A glutamate lay amid the largely nonpolar helical surface of the binding site on the target, a TetR family transcriptional regulator from Actinomycetota. The binder was an antibody Fv. All structures and effects on binding described here were computed, not measured.

Target sequence: MLLAHALALAEARSAVAALADAANTEAASIEYERVLLQLDWLHHGIAPGITPPPQEARDVLFGIAETAIVTLGGFGVDPLELELVQDMLLAARESDRS

Starting Fv: VH: QVQLQESGPGLVKPSETLSLTCTVSGFTSSVYFDHWVRQAPGKGLEWLGVIDSDLLIVYNTPFTSRLTISVDTSKNQFSLKLSSVTAADTAVYYCARVEPPSPDHWGQGTLVTVSS VL: EIVLTQSPDFQSVTPKEKVTITCRASQSVIFNLHWYQQKPDQSPKLLIKHISFLQSGIPSRFSGSGSGTDFTLTINSLEAEDAATYYCQQTTSDIVTFGQGTKLEIK

Binder residues carry H: or L: for the heavy or light chain and are numbered sequentially, not by an antibody scheme; target residues have no prefix. At the start, that glutamate, Glu11, formed a salt bridge with L:Lys49 and a hydrogen bond with L:His50, while H:Phe33 rested against Leu3 and Leu7. Each variant was made from and compared with the baseline, the best design up to that point.

## Variant 1: H:V58S

Serine replaced H:Val58 in CDR-H2, which had no consistent target contact. Predicted affinity was much higher, and the variant became the baseline. The serine only grazed Leu3, but H:Phe33 reached Ala10, H:Pro101 reached Leu61, and the H:Pro100 backbone hydrogen-bonded to Ser14. Although some packing was lost elsewhere, the smaller side chain may have let the heavy chain settle better.

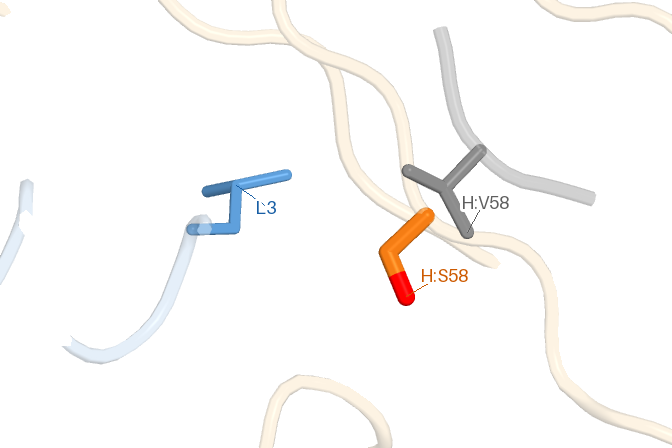
H:V58S beside Leu3, with the old side chain gray, the new one orange and the target blue. In every panel, a dashed line is a polar contact in that particular model; only those that persist from model to model count as bonds in the text.

## Variant 2: H:V50E/L:N32S

H:Val50 in CDR-H2 packed against Leu3, and L:Asn32 in CDR-L1 hydrogen-bonded to Thr71. With glutamate and serine in their places, the Fv was expected to be a much weaker binder. No reliable complex emerged. Burying a charge against leucine was a plausible cost, but neither edit was tested alone.

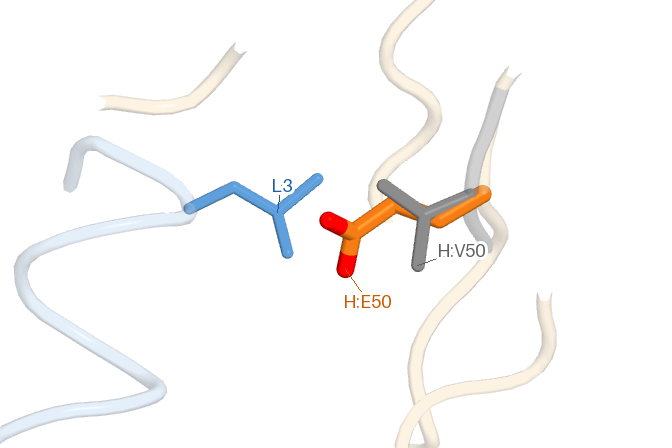
H:V50E next to Leu3.

## Variant 3: H:P103Y

Tyrosine replaced H:Pro103, a CDR-H3 residue lying against Glu56. Predicted affinity was far lower, and the binding geometry was uncertain. The bulky ring may have fitted the loop poorly.

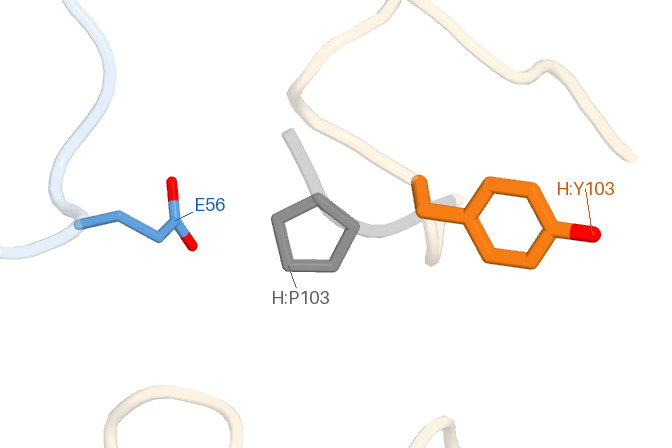
H:P103Y near Glu56.

## Variant 4: L:N32F

L:Asn32, the hydrogen-bond partner of Thr71, became phenylalanine. A much weaker binder was predicted. The ring met Thr71 and Phe75 but could not keep the hydrogen bond, and heavy-chain contacts with Ala10, Glu56 and Leu61 disappeared. Its bulk probably shifted the wider interface.

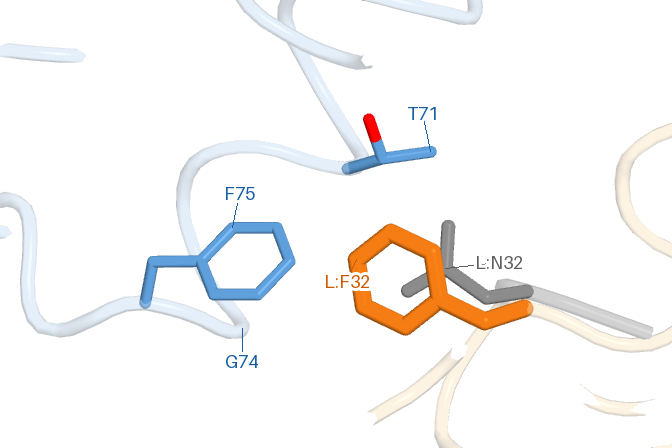
L:N32F with Thr71, Gly74 and Phe75.

## Variant 5: L:T91D

In CDR-L3, L:Thr91 brushed Ala4 and Leu7 before its change to aspartate. Computed affinity was much lower. The Fv could not be placed reliably, perhaps because a carboxylate would lose its surrounding water beside these nonpolar residues without gaining a partner.

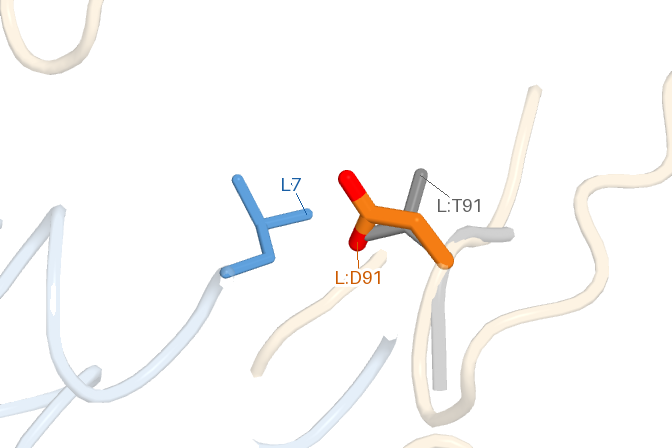
L:T91D beside Leu7.

## Variant 6: H:P100E

Glutamate replaced H:Pro100 in CDR-H3, which contacted Ala10 and Glu11 and hydrogen-bonded to Ser14 through its backbone. The variant was expected to bind far more weakly. Its contacts remained unresolved, but repulsion from Glu11 and loss of proline's rigidity were both possible causes.

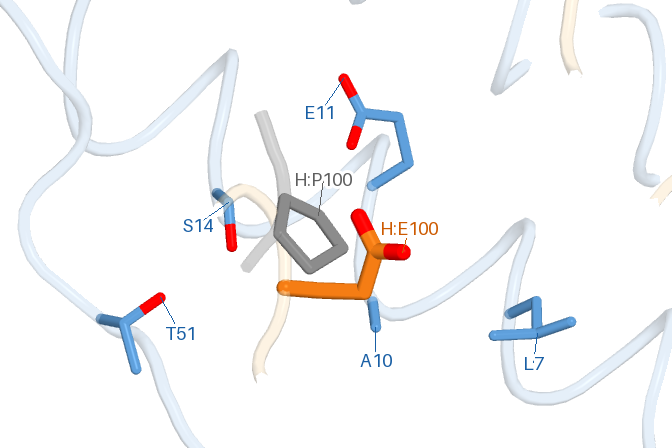
H:P100E among Leu7, Ala10, Glu11, Ser14 and Thr51.

## Variant 7: L:D94K

L:Asp94 in CDR-L3 lay against Leu2 and Leu3 and hydrogen-bonded to the backbone of Leu3 and Ala4. Changing it to lysine gave much lower predicted affinity and no dependable structure. Aspartate probably capped the start of this target helix by accepting hydrogen bonds from exposed amides, which a lysine side chain cannot do.

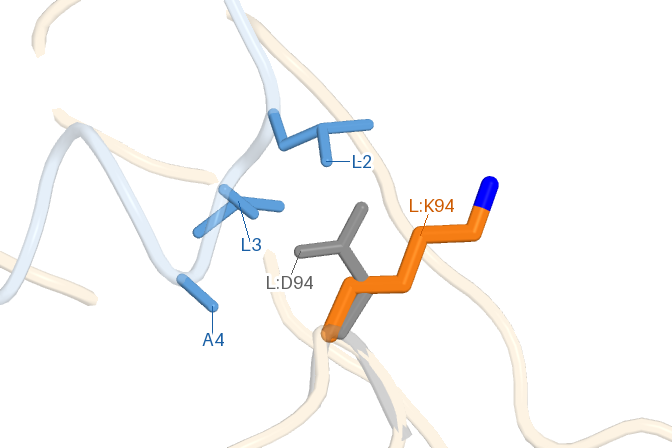
L:D94K with Leu2, Leu3 and Ala4.

## Variant 8: L:F31Y

Tyrosine replaced L:Phe31, the CDR-L1 ring covering Thr67 and Val70. Predicted affinity was essentially unchanged, and the edit was not kept. The same contacts persisted, suggesting that the hydroxyl added little.

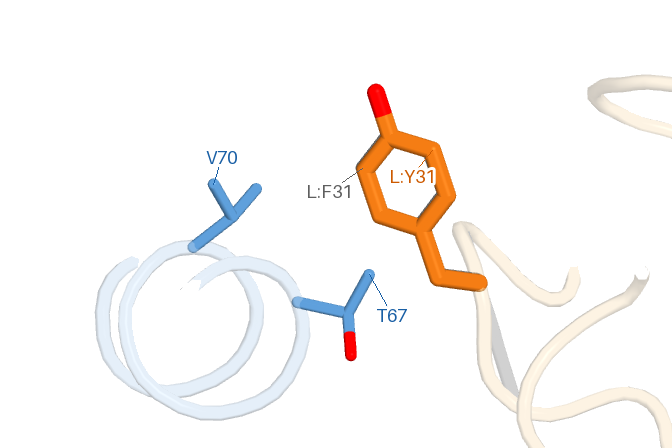
L:F31Y against Thr67 and Val70.

## Variant 9: H:S58W/H:S102R

H:Ser58 grazed Leu3, while H:Ser102 in CDR-H3 skirted Pro54 and Glu56. Substituting tryptophan and arginine, respectively, lowered predicted affinity. Tryptophan covered Leu2, Leu3 and Ala6; arginine met Pro52 and Pro54 and hydrogen-bonded to the Pro53 backbone. However, H:Leu56 lost Leu3, H:Pro103 lost Glu56 and L:Phe53 lost Thr67. The large pair may have displaced more useful packing than it added.

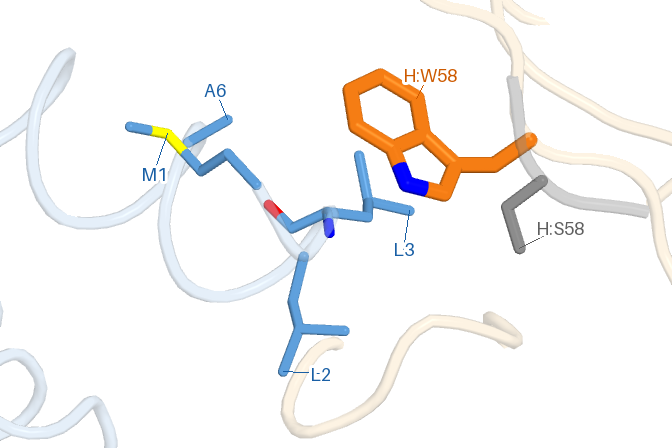
H:S58W with Met1, Leu2, Leu3 and Ala6.

## Variant 10: H:P103K/L:F53Y

Lysine replaced H:Pro103 beside Glu56, and tyrosine replaced L:Phe53, which contacted Gly63 and Thr67 from CDR-L2. This Fv was expected to be a stronger binder, and both edits entered the baseline. Lysine lightly touched the loop from Pro52 to Gln55, while tyrosine covered Val60, Gly63 and Ile64. H:Phe27 reached Pro52, and L:His50 gained Ile64 and a hydrogen bond to Thr67. These gains may have outweighed contacts lost by H:Pro100 and H:Pro101, though neither edit could be credited alone.

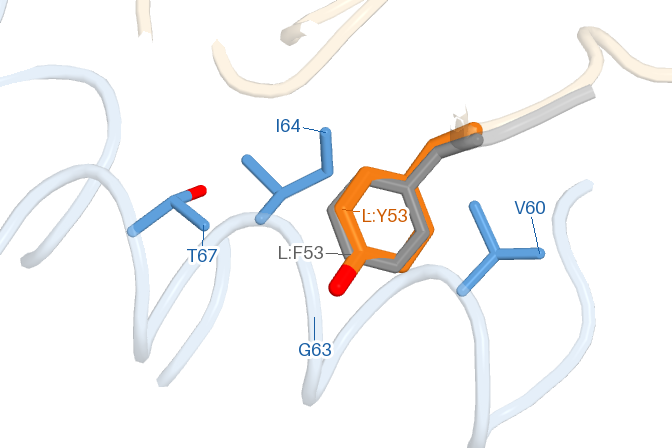
L:F53Y with Val60, Gly63, Ile64 and Thr67.

## Variant 11: H:S30T

H:Ser30 in CDR-H1, in marginal contact with Gly49 and Ile50, became threonine. Modelled affinity stayed level, and serine was retained. Threonine hydrogen-bonded to the Ile50 backbone, possibly just replacing bonds to water.

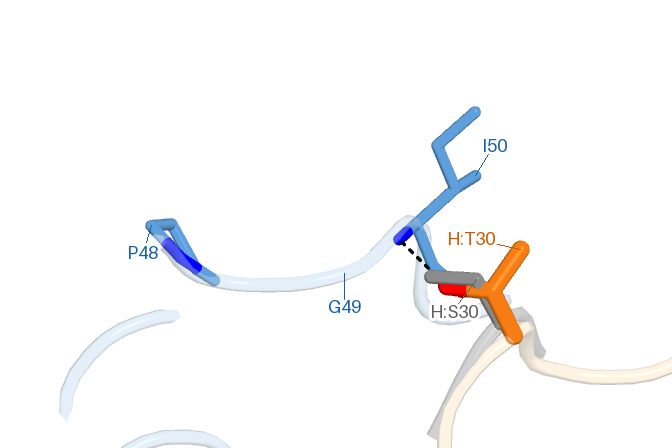
H:S30T near Pro48, Gly49 and Ile50.

## Variant 12: H:S102V

Valine replaced H:Ser102, which scarcely reached Glu56. With little change in predicted affinity, the baseline stood. Valine made fuller contact with Glu56, but nonpolar packing against a charged residue probably offered little.

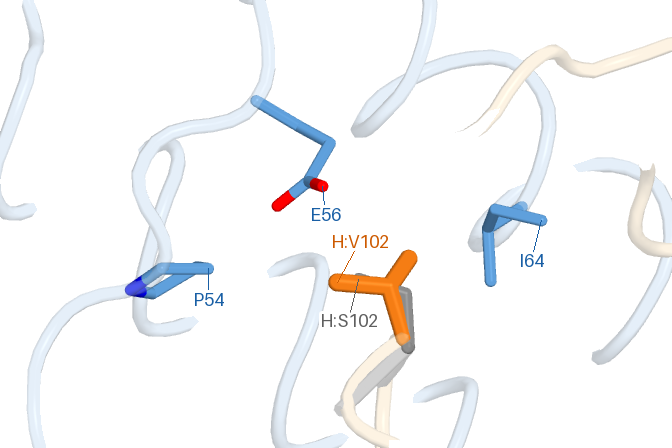
H:S102V with Pro54, Glu56 and Ile64.

## Variant 13: L:T92L

L:Thr92 in CDR-L3, only loosely touching Ala4 and Phe75, became leucine. Predicted affinity was higher, and the edit was carried forward. Leucine packed against Phe75 with no contact changes elsewhere, suggesting that the longer nonpolar side chain helped by burying more of that ring.

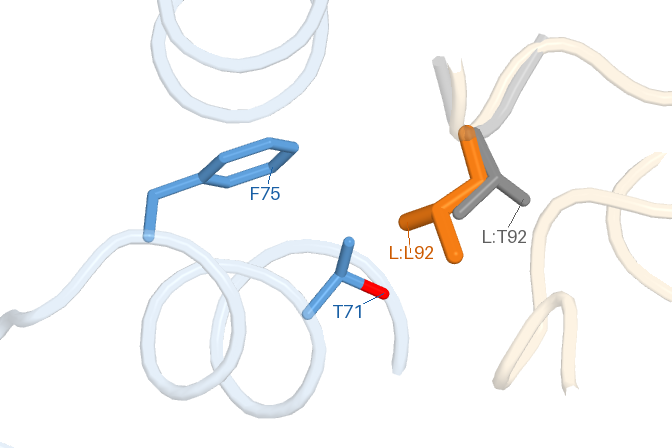
L:T92L beside Thr71 and Phe75.

## Variant 14: L:F31Y/L:Y53R

Tyrosine replaced L:Phe31 over Thr67 and Val70, and arginine replaced L:Tyr53 over Val60, Gly63 and Ile64. A far weaker binder was expected. L:Tyr31 kept both contacts, whereas L:Arg53 retained only Ile64, which L:Lys49 no longer touched. Because L:F31Y had been neutral on an earlier baseline, the likelier cause was trading a ring for a flexible charge on this nonpolar patch.

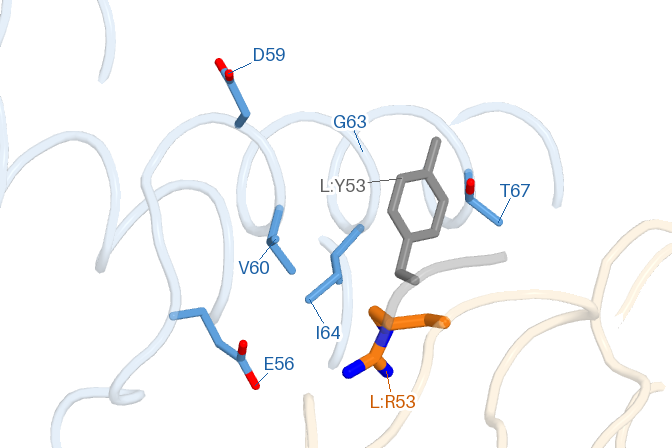
L:Y53R with Glu56, Asp59, Val60, Gly63, Ile64 and Thr67.

## Variant 15: L:F31N/L:Y53W

The same two rings, lying along the helix from Val60 to Val70, became asparagine and tryptophan. Predicted affinity was much lower. L:Asn31 lost Val70, L:Trp53 lost Ile64, and L:His50 lost its hydrogen bond to Thr67. Too little nonpolar surface at the first position, too much bulk at the second, or both could have been responsible.

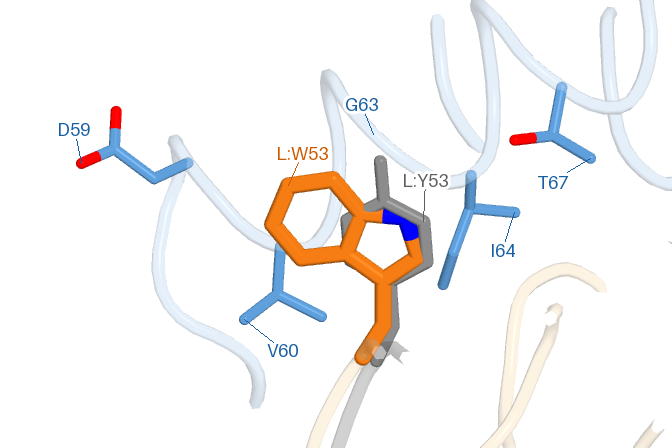
L:Y53W with Asp59, Val60, Gly63, Ile64 and Thr67.

## Variant 16: L:Y53Q

L:Tyr53, covering Val60, Gly63 and Ile64, was changed to glutamine. The result was expected to be a weaker binder. Glutamine kept Ile64 and hydrogen-bonded to Thr67 and the Gly63 backbone, but lost Val60. Polar bonds apparently did not make up for a flat ring against the helix.

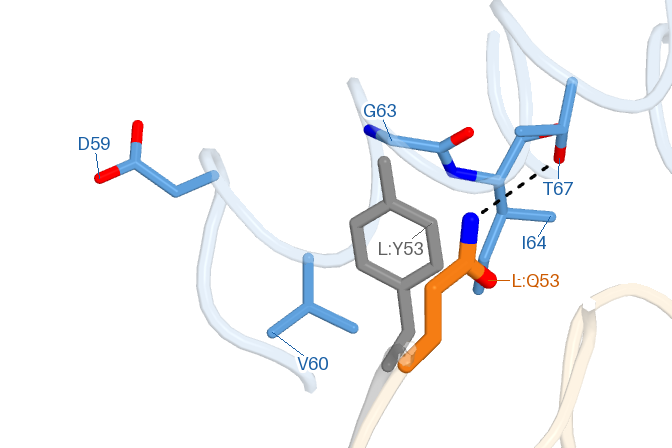
L:Y53Q near Asp59, Val60, Gly63, Ile64 and Thr67.

## Variant 17: H:D52N

Asparagine replaced H:Asp52, a CDR-H2 neighbour of Leu3. Computed affinity was about the same, and aspartate stayed. The Leu3 contact survived, suggesting that it did not depend on charge.

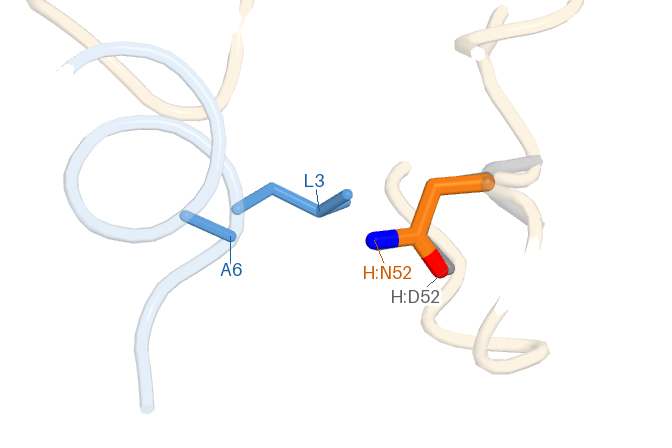
H:D52N beside Leu3 and Ala6.

## Variant 18: H:S58A/L:Y53F

H:Ser58, at the fringe of Leu3, became alanine, while L:Tyr53, on Val60, Gly63 and Ile64, returned to phenylalanine. Predicted affinity hardly moved, and neither edit was adopted. Alanine still grazed Leu3, and phenylalanine exchanged Val60 for Thr67. Unless the edits offset each other, neither hydroxyl was essential.

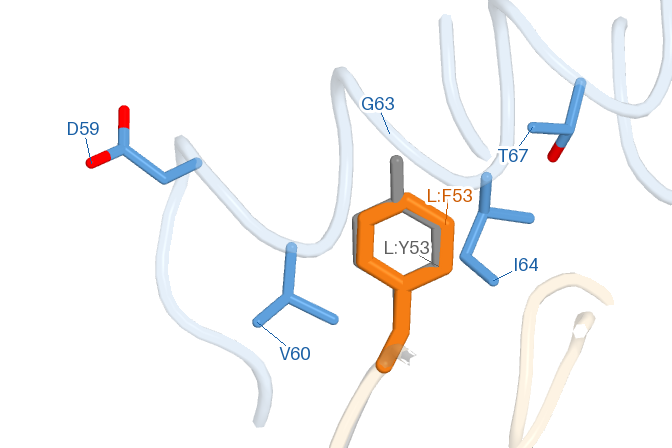
L:Y53F with Asp59, Val60, Gly63, Ile64 and Thr67.

## The best design and the target's preferences

Variant 13 was the best overall, carrying H:V58S/H:P103K/L:F53Y/L:T92L. Its interface was modelled with confidence, and its predicted affinity was much higher than that of the starting Fv.

Final Fv: VH: QVQLQESGPGLVKPSETLSLTCTVSGFTSSVYFDHWVRQAPGKGLEWLGVIDSDLLISYNTPFTSRLTISVDTSKNQFSLKLSSVTAADTAVYYCARVEPPSKDHWGQGTLVTVSS VL: EIVLTQSPDFQSVTPKEKVTITCRASQSVIFNLHWYQQKPDQSPKLLIKHISYLQSGIPSRFSGSGSGTDFTLTINSLEAEDAATYYCQQTLSDIVTFGQGTKLEIK

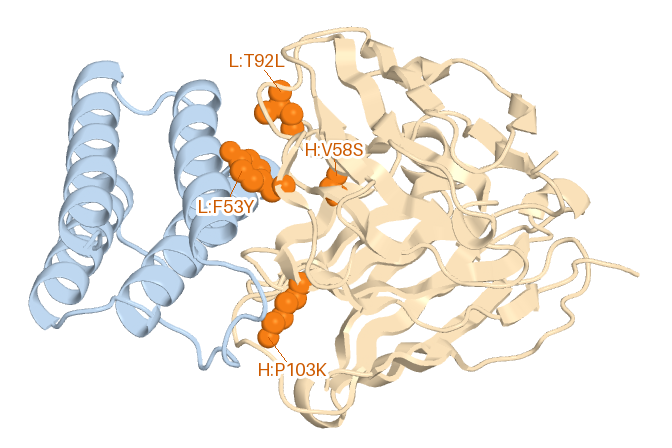
The final complex, with the target pale blue, the binder pale orange and side chains that differ from the start as orange spheres.

The predictions favored nonpolar packing around a few polar anchors. H:Phe33, H:Val50 and H:Leu56 gathered around Leu3, L:Asp94 held the adjacent backbone, and L:Lys49 and L:His50 engaged Glu11 beside H:Pro100 and H:Pro101. Along the helix from Val60 to Phe75, phenylalanine or tyrosine suited L:31 and L:53, and leucine suited L:92. A small residue was preferred at H:58, while lysine at H:103 was favored as part of a pair of edits.

The predictions argued against acidic residues at L:91 or H:100, a reversed charge at L:94, bulky rings at L:32 or H:103, and flexible polar side chains at L:53. Added contacts were not enough in themselves: the single edits that raised predicted affinity either trimmed a side chain near Leu3 or extended a nonpolar one onto Phe75.